Engineer: The target is oxygen-independent coproporphyrinogen III oxidase from Gammaproteobacteria, possibly one domain of it: MLRGLRLSADDALRAELIQQLMCQGRADVAALAQRHAIDFATYFHDELQALAPLCADGLADYRDGTIQATARGRPLLRLIAMCFDRYLRQPAQPAPYSRAI

The starting binder is a nanobody: DVQLVESGGGSVQAGGSLRLSCAASGRSISDLIMAWFRQAPGKEREFVVAINLELGGTSYADSVKGRFTISVDNAKDTVYLQMNSLKPEDTAVYYCAAGEYGVTNINDADYWGLGTQVTVSS

Co-folded model of the target and the binder:
Amino acid sequence: MLRGLRLSADDALRAELIQQLMCQGRADVAALAQRHAIDFATYFHDELQALAPLCADGLADYRDGTIQATARGRPLLRLIAMCFDRYLRQPAQPAPYSRAI
Amino acid sequence: DVQLVESGGGSVQAGGSLRLSCAASGRSISDLIMAWFRQAPGKEREFVVAINLELGGTSYADSVKGRFTISVDNAKDTVYLQMNSLKPEDTAVYYCAAGEYGVTNINDADYWGLGTQVTVSS
């Protein structure tokens, strides 16, 4: 990490989460939250709202401190991970429909 | 470099309270994760609590939830640990630690204090 180019704490947290989802199809979000000293559900409230319809459609599960793609969701890992991408969030509304991309 | 100095340790009866302080110098703590660890005799150092000062969140070990509270005074670069309802199993040396991106184990923390002894008697 170069001086003056340090990742924000938010960028570092999101990068770690997205990497686990994309590379492993799962993320240990309880350990991630502990490591970064956040309350996962509070911090990612909007992102978890965006994830909820994917869970309802059987593409992912969020339980026992883990987010994991199902067999149906494995081909769609990018869709699942994009719920946590800061650059795709719309700041006008907290609901998932407000994410434009 | 960051130097961390703990204070406030001592002896207390079970059910009592203590407040630990960790004063940081050399760098603002505002973009660090600050944490407390503890080490009981004959045991490995274990995570107690952390606060992410940049993101504003906290994380507590299950064994201390509801009894211990971490807080901070950014103007003084000082972190506090309020320990209530103390039990004999809380007896340990308590260490202040700091890291940029994680502090859940010894390898995550960049800076450590020398520790302060807490003893809880029955």

Where do they meet?

Analyst: At two stretches of target helix and loop, roughly R6 to L13 and A31 to Y43. The binder's CDR2 and CDR3 reach both, while CDR1 meets target R6. Numbering is sequential along each chain, without an antibody scheme. All structures and binding outcomes here are computed, not measured.

Engineer: What do I33L, L55R and D108G in the binder do to the strength of the complex?

Analyst: They greatly weaken it in the prediction. In the parent, CDR2's L55 nestles among target A9, D10, I38 and Y43, CDR1's I33 rests on target H36, and D108 has no steady contact. The candidate has no reliable pose. Arginine may be too long and polar for leucine's largely hydrophobic niche, though it isn't tested alone.

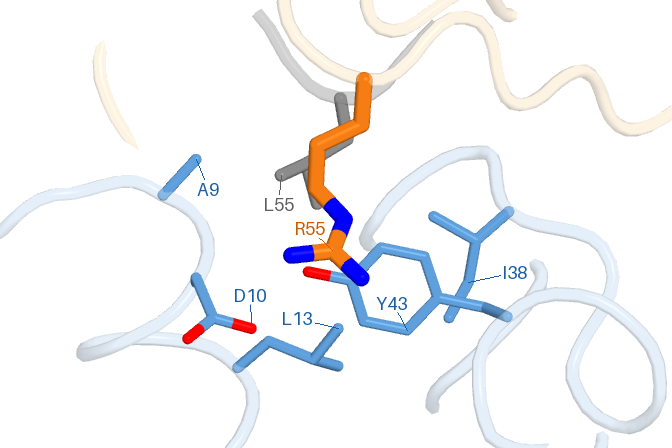
L55R overlaid on the parent's pose near target A9, D10, I38 and Y43, with the old side chain gray, the new orange and target residues blue. Here and below, any dashes link polar atoms that lie close in one sampled model; the text follows the consensus of the predictions, so the two can differ.

Engineer: Does a candidate with I51V, L55M and S59T bind more tightly?

Analyst: No, predicted binding is far weaker, and its placement is uncertain. The parent's I51 grazes target A37, and S59 lies against target Q34 and A37. Methionine keeps position 55 hydrophobic but loses leucine's branching, while threonine adds a branch at 59, so shape may be the trouble.

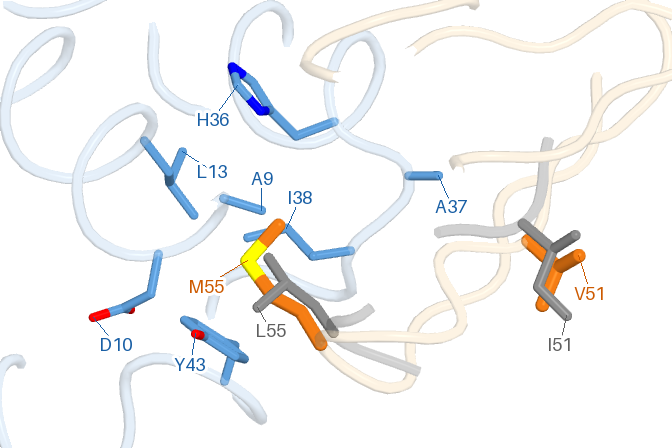
L55M and I51V near target A9, D10, A37, I38 and Y43.

Engineer: Do G102T and N105E reduce affinity?

Analyst: No, predicted affinity rises, and this becomes the parent. In CDR3, G102 only brushes target R35, whereas threonine sits against both R35 and H36, plausibly filling a gap. Binder Y101 gains contact with target L7 and a backbone hydrogen bond to H36. The new E105 has no steady contact, but may still contribute.

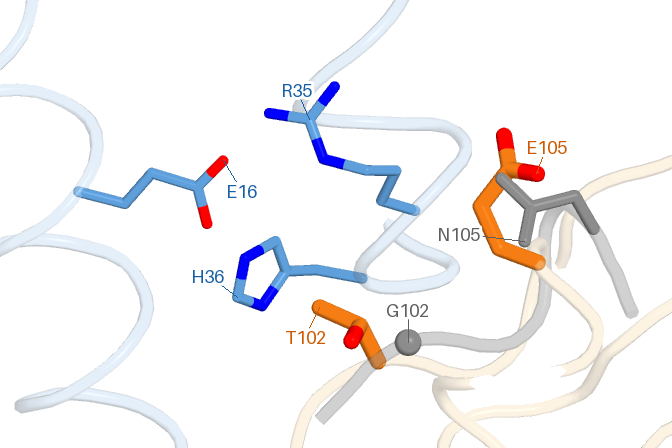
G102T and N105E near target E16, R35 and H36.

Engineer: Predict the consequence of A50G, L55T and Y101I for engagement.

Analyst: Probably far weaker engagement, with no dependable pose. The parent's Y101 lies against target L7, A9 and A12 and hydrogen-bonds to L7's backbone. Isoleucine has neither ring nor hydroxyl. Threonine also offers less hydrophobic surface at 55, and A50G removes a methyl near target A37.

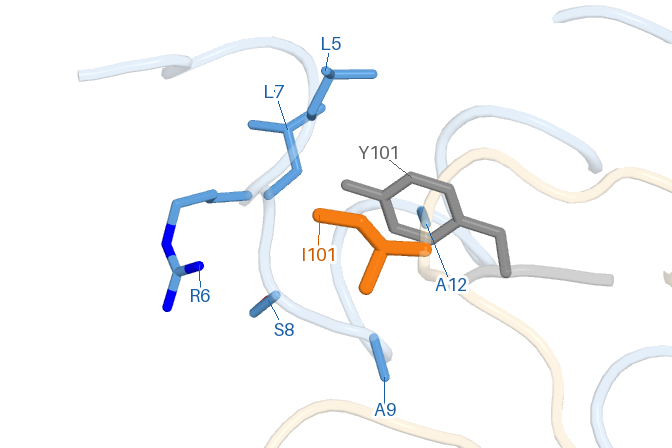
Y101I near target L7, A9 and A12.

Engineer: Characterise the effect of T58I, Y101G and I106L.

Analyst: Very unfavourable for modelled binding, and the pose is unresolved. Glycine removes the whole Y101 side chain, my main suspect, since T58 bonds to target A37 through its backbone and I106 has no steady contact.

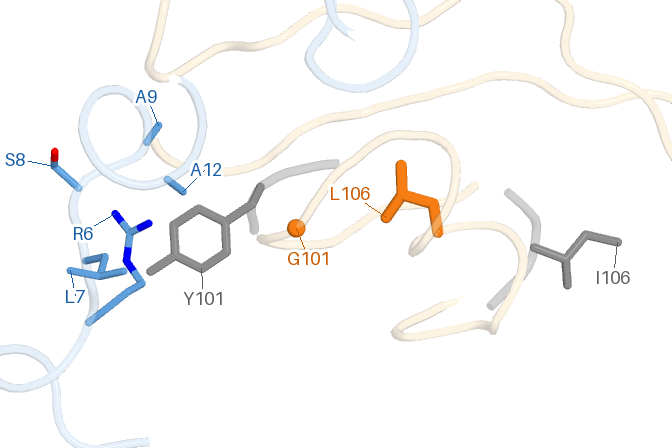
Y101G and I106L with target R6, L7, A9 and A12.

Engineer: What do D31E, A50V and L53F do to the complex?

Analyst: They weaken it sharply in the prediction, leaving no trustworthy pose. The parent's D31 touches target R6 and bonds to it through the backbone, while A50 and L53 skim target A37 and I101 respectively. All three replacements are larger, so crowding is possible.

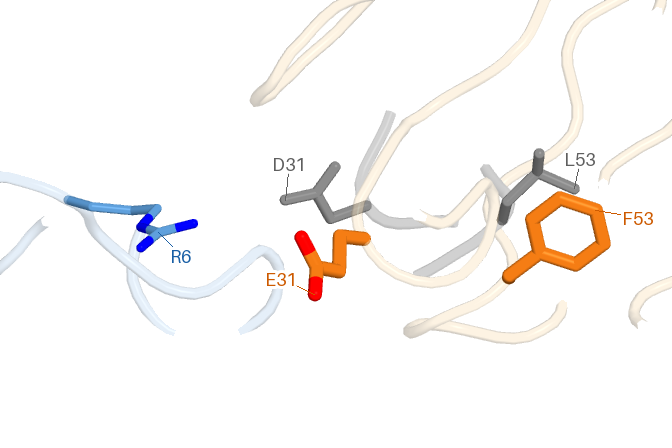
D31E and L53F with target R6.

Engineer: Is binding tighter with S59N, T104G and N107G?

Analyst: Yes, it is predicted to be tighter, and all three carry forward. S59 hydrogen-bonds to the target backbone at Q34; the longer asparagine reaches it at A33 and I38 instead. Position 104 trades packing against target Q34 and R35 for backbone hydrogen bonds to both, perhaps because glycine lets the loop approach closely. Binder E105 and D108 now meet target R35, while position 107 still has no steady contact.

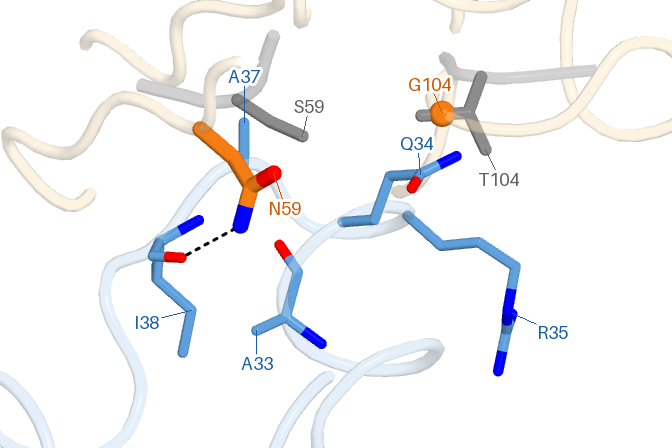
S59N and T104G near target A33, Q34, R35 and I38.

Engineer: Do L55Y, V103E and G104L lower affinity?

Analyst: Yes, expected affinity drops steeply, and no pose is convincing. The parent's V103 and G104 both bond backbone to backbone with target R35, an approach that added charge and bulk could disturb. Tyrosine may also overfill L55's niche.

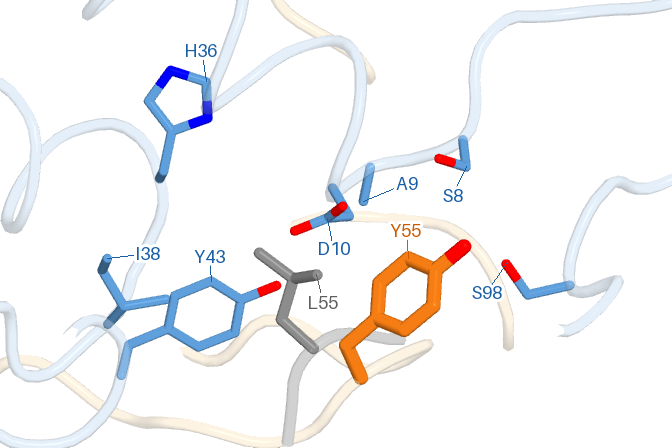
L55Y overlaid on the parent's pose near target A9, D10, I38 and Y43.

Engineer: What should I33T, I51L and E100G mean for engagement?

Analyst: Probably stronger engagement, by the prediction, making this the parent. The contacts don't explain it. Position 33 loses target H36, position 100 loses its salt bridge to target R6, and 51 still grazes target A37. Binder N52 and Y101 lose hydrogen bonds to target H36, and N52 also leaves A37. The only gain is binder N59 against target A33.

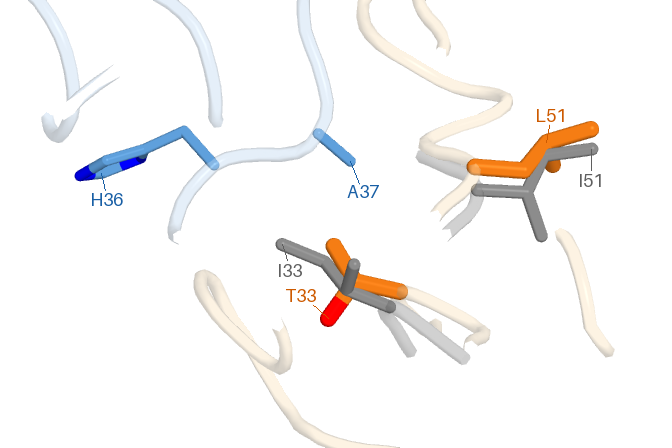
I33T and I51L near target H36 and A37.

Engineer: How would you characterise L51I and L53Q?

Analyst: Favourable: computed binding improves, and both are kept. Position 51 returns to isoleucine, still just brushing target A37, and neither residue at 53 holds a steady contact. Glutamine may suit an exposed CDR2 position better than leucine, but the contacts offer no explanation.

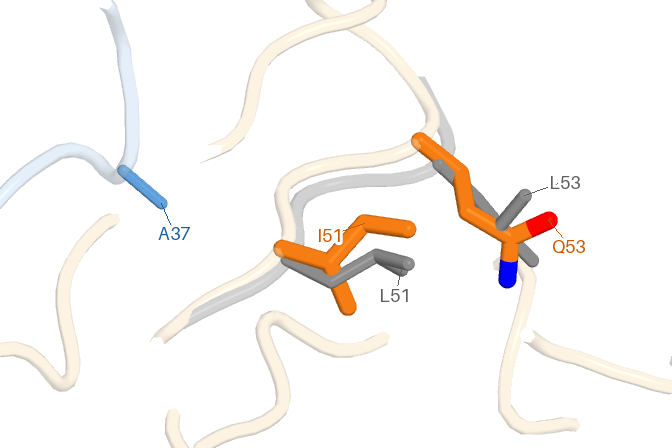
L51I and L53Q with target A37, the old binder overlaid on the new pose.

Engineer: How do Y101L and G104T affect the complex's strength?

Analyst: The modelled complex is much weaker, with no settled pose. Leucine cannot reproduce Y101's hydrogen bond to target L7, or its flat surface against R6, L7, A9 and A12. Threonine is accommodated at 104 in the starting design, but may disrupt glycine's bonds to target Q34 and R35.

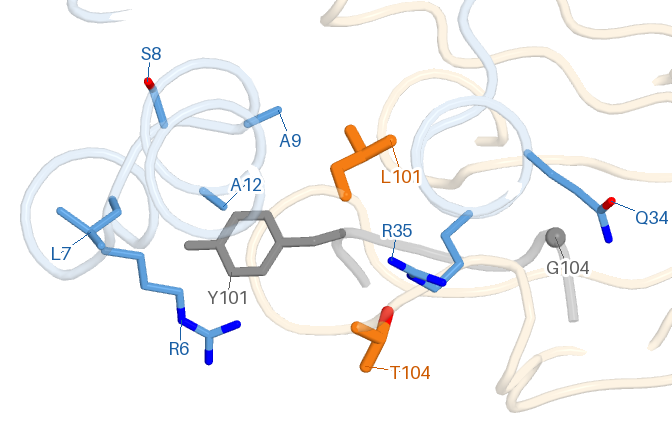
Y101L and G104T near target L7, A9, A12, Q34 and R35.

Engineer: Do T58I and N59S give tighter binding?

Analyst: No, predicted binding is weaker. The parent's T58 pairs its backbone with target A37 and D39; isoleucine keeps only the A37 bond. Serine at 59 still touches target A37 but loses Q34 and the bond to I38, suggesting that asparagine's reach matters.

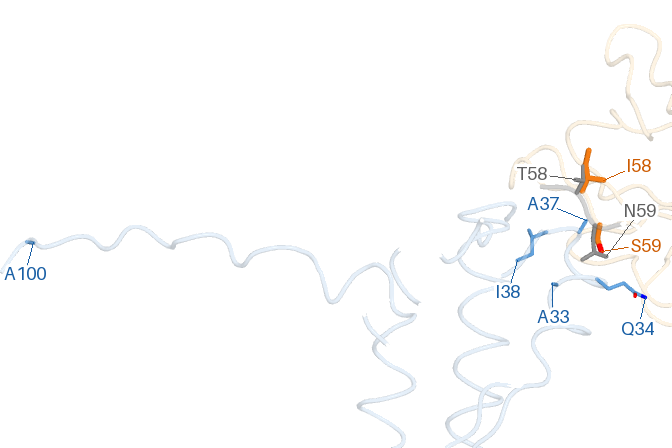
N59S and T58I near target A33, Q34, A37 and I38.

Engineer: Do Y101F and T102A cost affinity?

Analyst: Yes, computed affinity seems to fall. Phenylalanine keeps the ring contacts and adds target S8, but without the hydroxyl it loses the bond to L7. Alanine keeps target R35 and loses H36. Either loss could outweigh binder N59's regained bond to target A33.

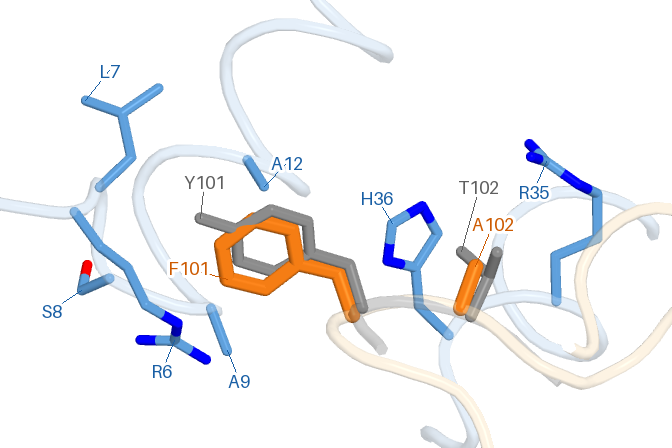
Y101F and T102A near target L7, S8, R35 and H36.

Engineer: Predict engagement with L55F, G57S and G104S.

Analyst: Probably much weaker, and the binder can't be placed reliably. A rigid ring may fit L55's niche poorly. The serines add side chains where space may be short: at 57 beside target A37 and I38, and at 104 beside target Q34 and R35.

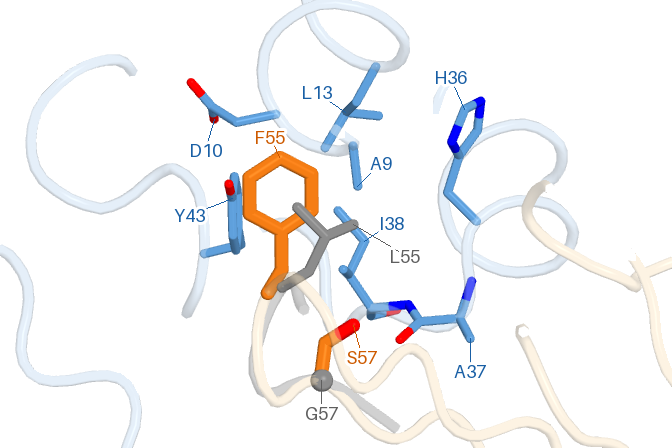
L55F and G57S overlaid on the parent's pose near target A9, A37, I38 and Y43.

Engineer: Characterise T58Y, N59G and Y101H.

Analyst: Strongly unfavourable for predicted binding. Tyrosine at 58 preserves both backbone bonds, but glycine at 59 loses target Q34 and the I38 bond, and scarcely reaches A37. Histidine at 101 still bonds to target L7 and touches A9 and A12, yet loses packing against R6 and L7. Reduced coverage of both stretches is a plausible cause.

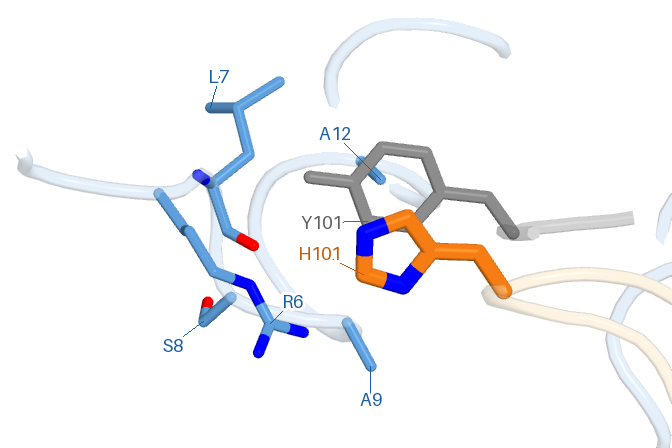
Y101H near target R6, L7, A9 and A12.

Engineer: What do A50Y and E54V do to the complex?

Analyst: They are expected to weaken it severely, and no clear pose emerges. In CDR2, E54 forms a salt bridge with target R6 and a hydrogen bond to A9's backbone; valine's side chain can make neither. Binder A50 rests against target A37, where tyrosine may not fit.

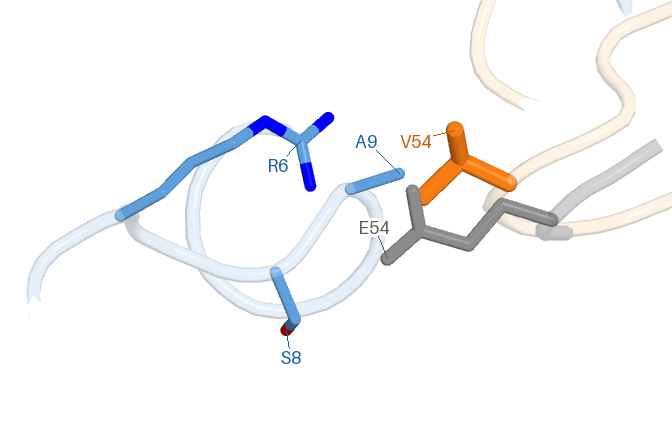
E54V overlaid on the parent's pose near target R6, S8 and A9.

Engineer: Does the candidate with D31N and D108Y bind more tightly?

Analyst: No, modelled binding is far weaker. Position 31 has no steady contact before or after, and 108 touches target R35 either way, so contacts don't explain it. Both changes remove negative charge, which might reduce attraction to target R6 and R35.

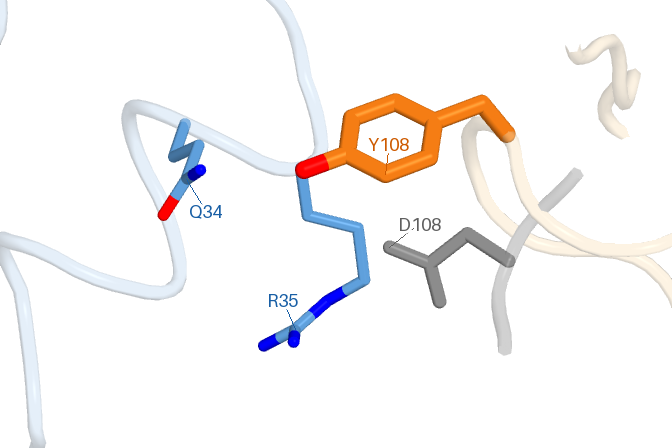
D108Y near target Q34 and R35.

Engineer: Do D31F and Y101F reduce affinity?

Analyst: Yes, predicted affinity falls greatly, without a credible pose. Y101F removes the hydroxyl that bonds to target L7, but it retains a pose when paired with T102A. That hints that replacing CDR1's aspartate with a hydrophobic ring adds harm.

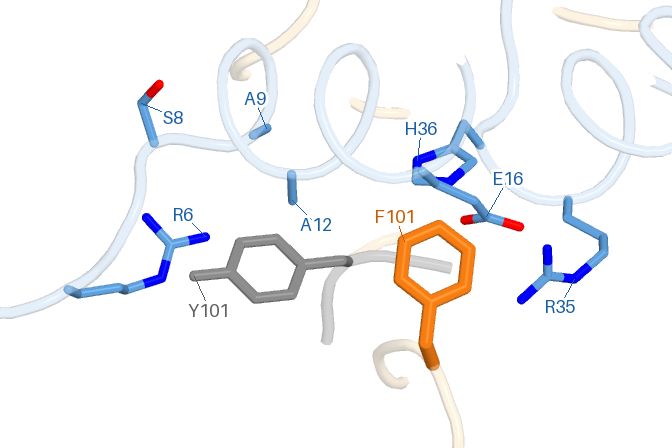
Y101F overlaid on the parent's pose near target R6, S8, A9 and A12.

Engineer: What do you predict for I51V, L55W and T102D?

Analyst: Probably far weaker engagement, with the pose undetermined. Tryptophan may be too large for L55's niche, and aspartate lacks the methyl that may help T102 fit against target R35 and H36. I51V trims a residue only marginally touching target A37.

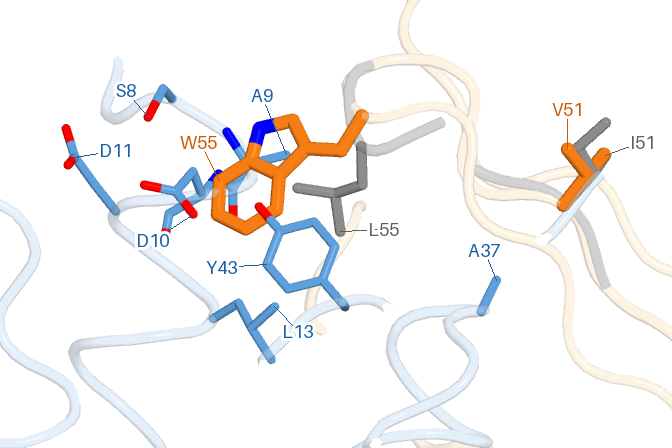
L55W and I51V overlaid on the parent's pose near target A9, D10, A37 and Y43.

Engineer: Which design is best overall?

Analyst: The parent carrying I33T, L53Q, S59N, E100G, G102T, T104G, N105E and N107G: DVQLVESGGGSVQAGGSLRLSCAASGRSISDLTMAWFRQAPGKEREFVVAINQELGGTNYADSVKGRFTISVDNAKDTVYLQMNSLKPEDTAVYYCAAGGYTVGEIGDADYWGLGTQVTVSS

Its predicted binding is far better than the start's, with a confidently modelled interface that includes a salt bridge from binder E105 to target R35.

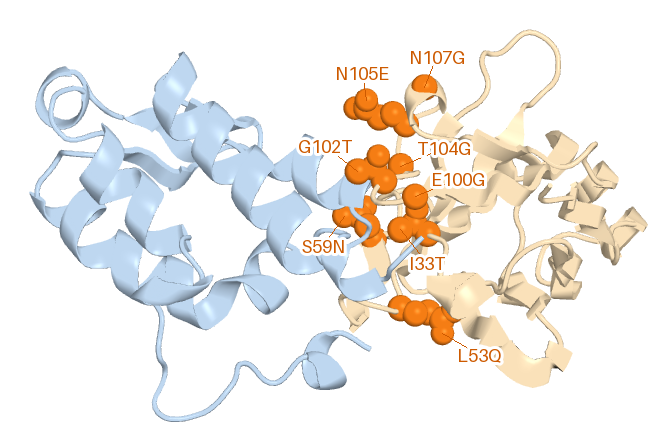
The final complex, with the target pale blue, the binder pale orange and side chains differing from the start as orange spheres.

Engineer: What does this target want from a binder?

Analyst: The predictions favour leucine at 55 among target A9, D10, I38 and Y43, tyrosine's ring and hydroxyl at 101 beside target L7, and glutamate at 54 facing target R6. Along target Q34 to D39, they favour a small A50, backbone pairing from T58 and V103, asparagine's reach at 59, threonine at 102 and glycine at 104, with acidic residues at 105 and 108 beside target R35.

They disfavour reshaping L55, replacing Y101, shortening N59, adding bulk at 50 or 104, and removing the acids at 31, 54 or 108, although losing E100 is tolerated. Because the changes come in groups, each single-position preference remains an inference.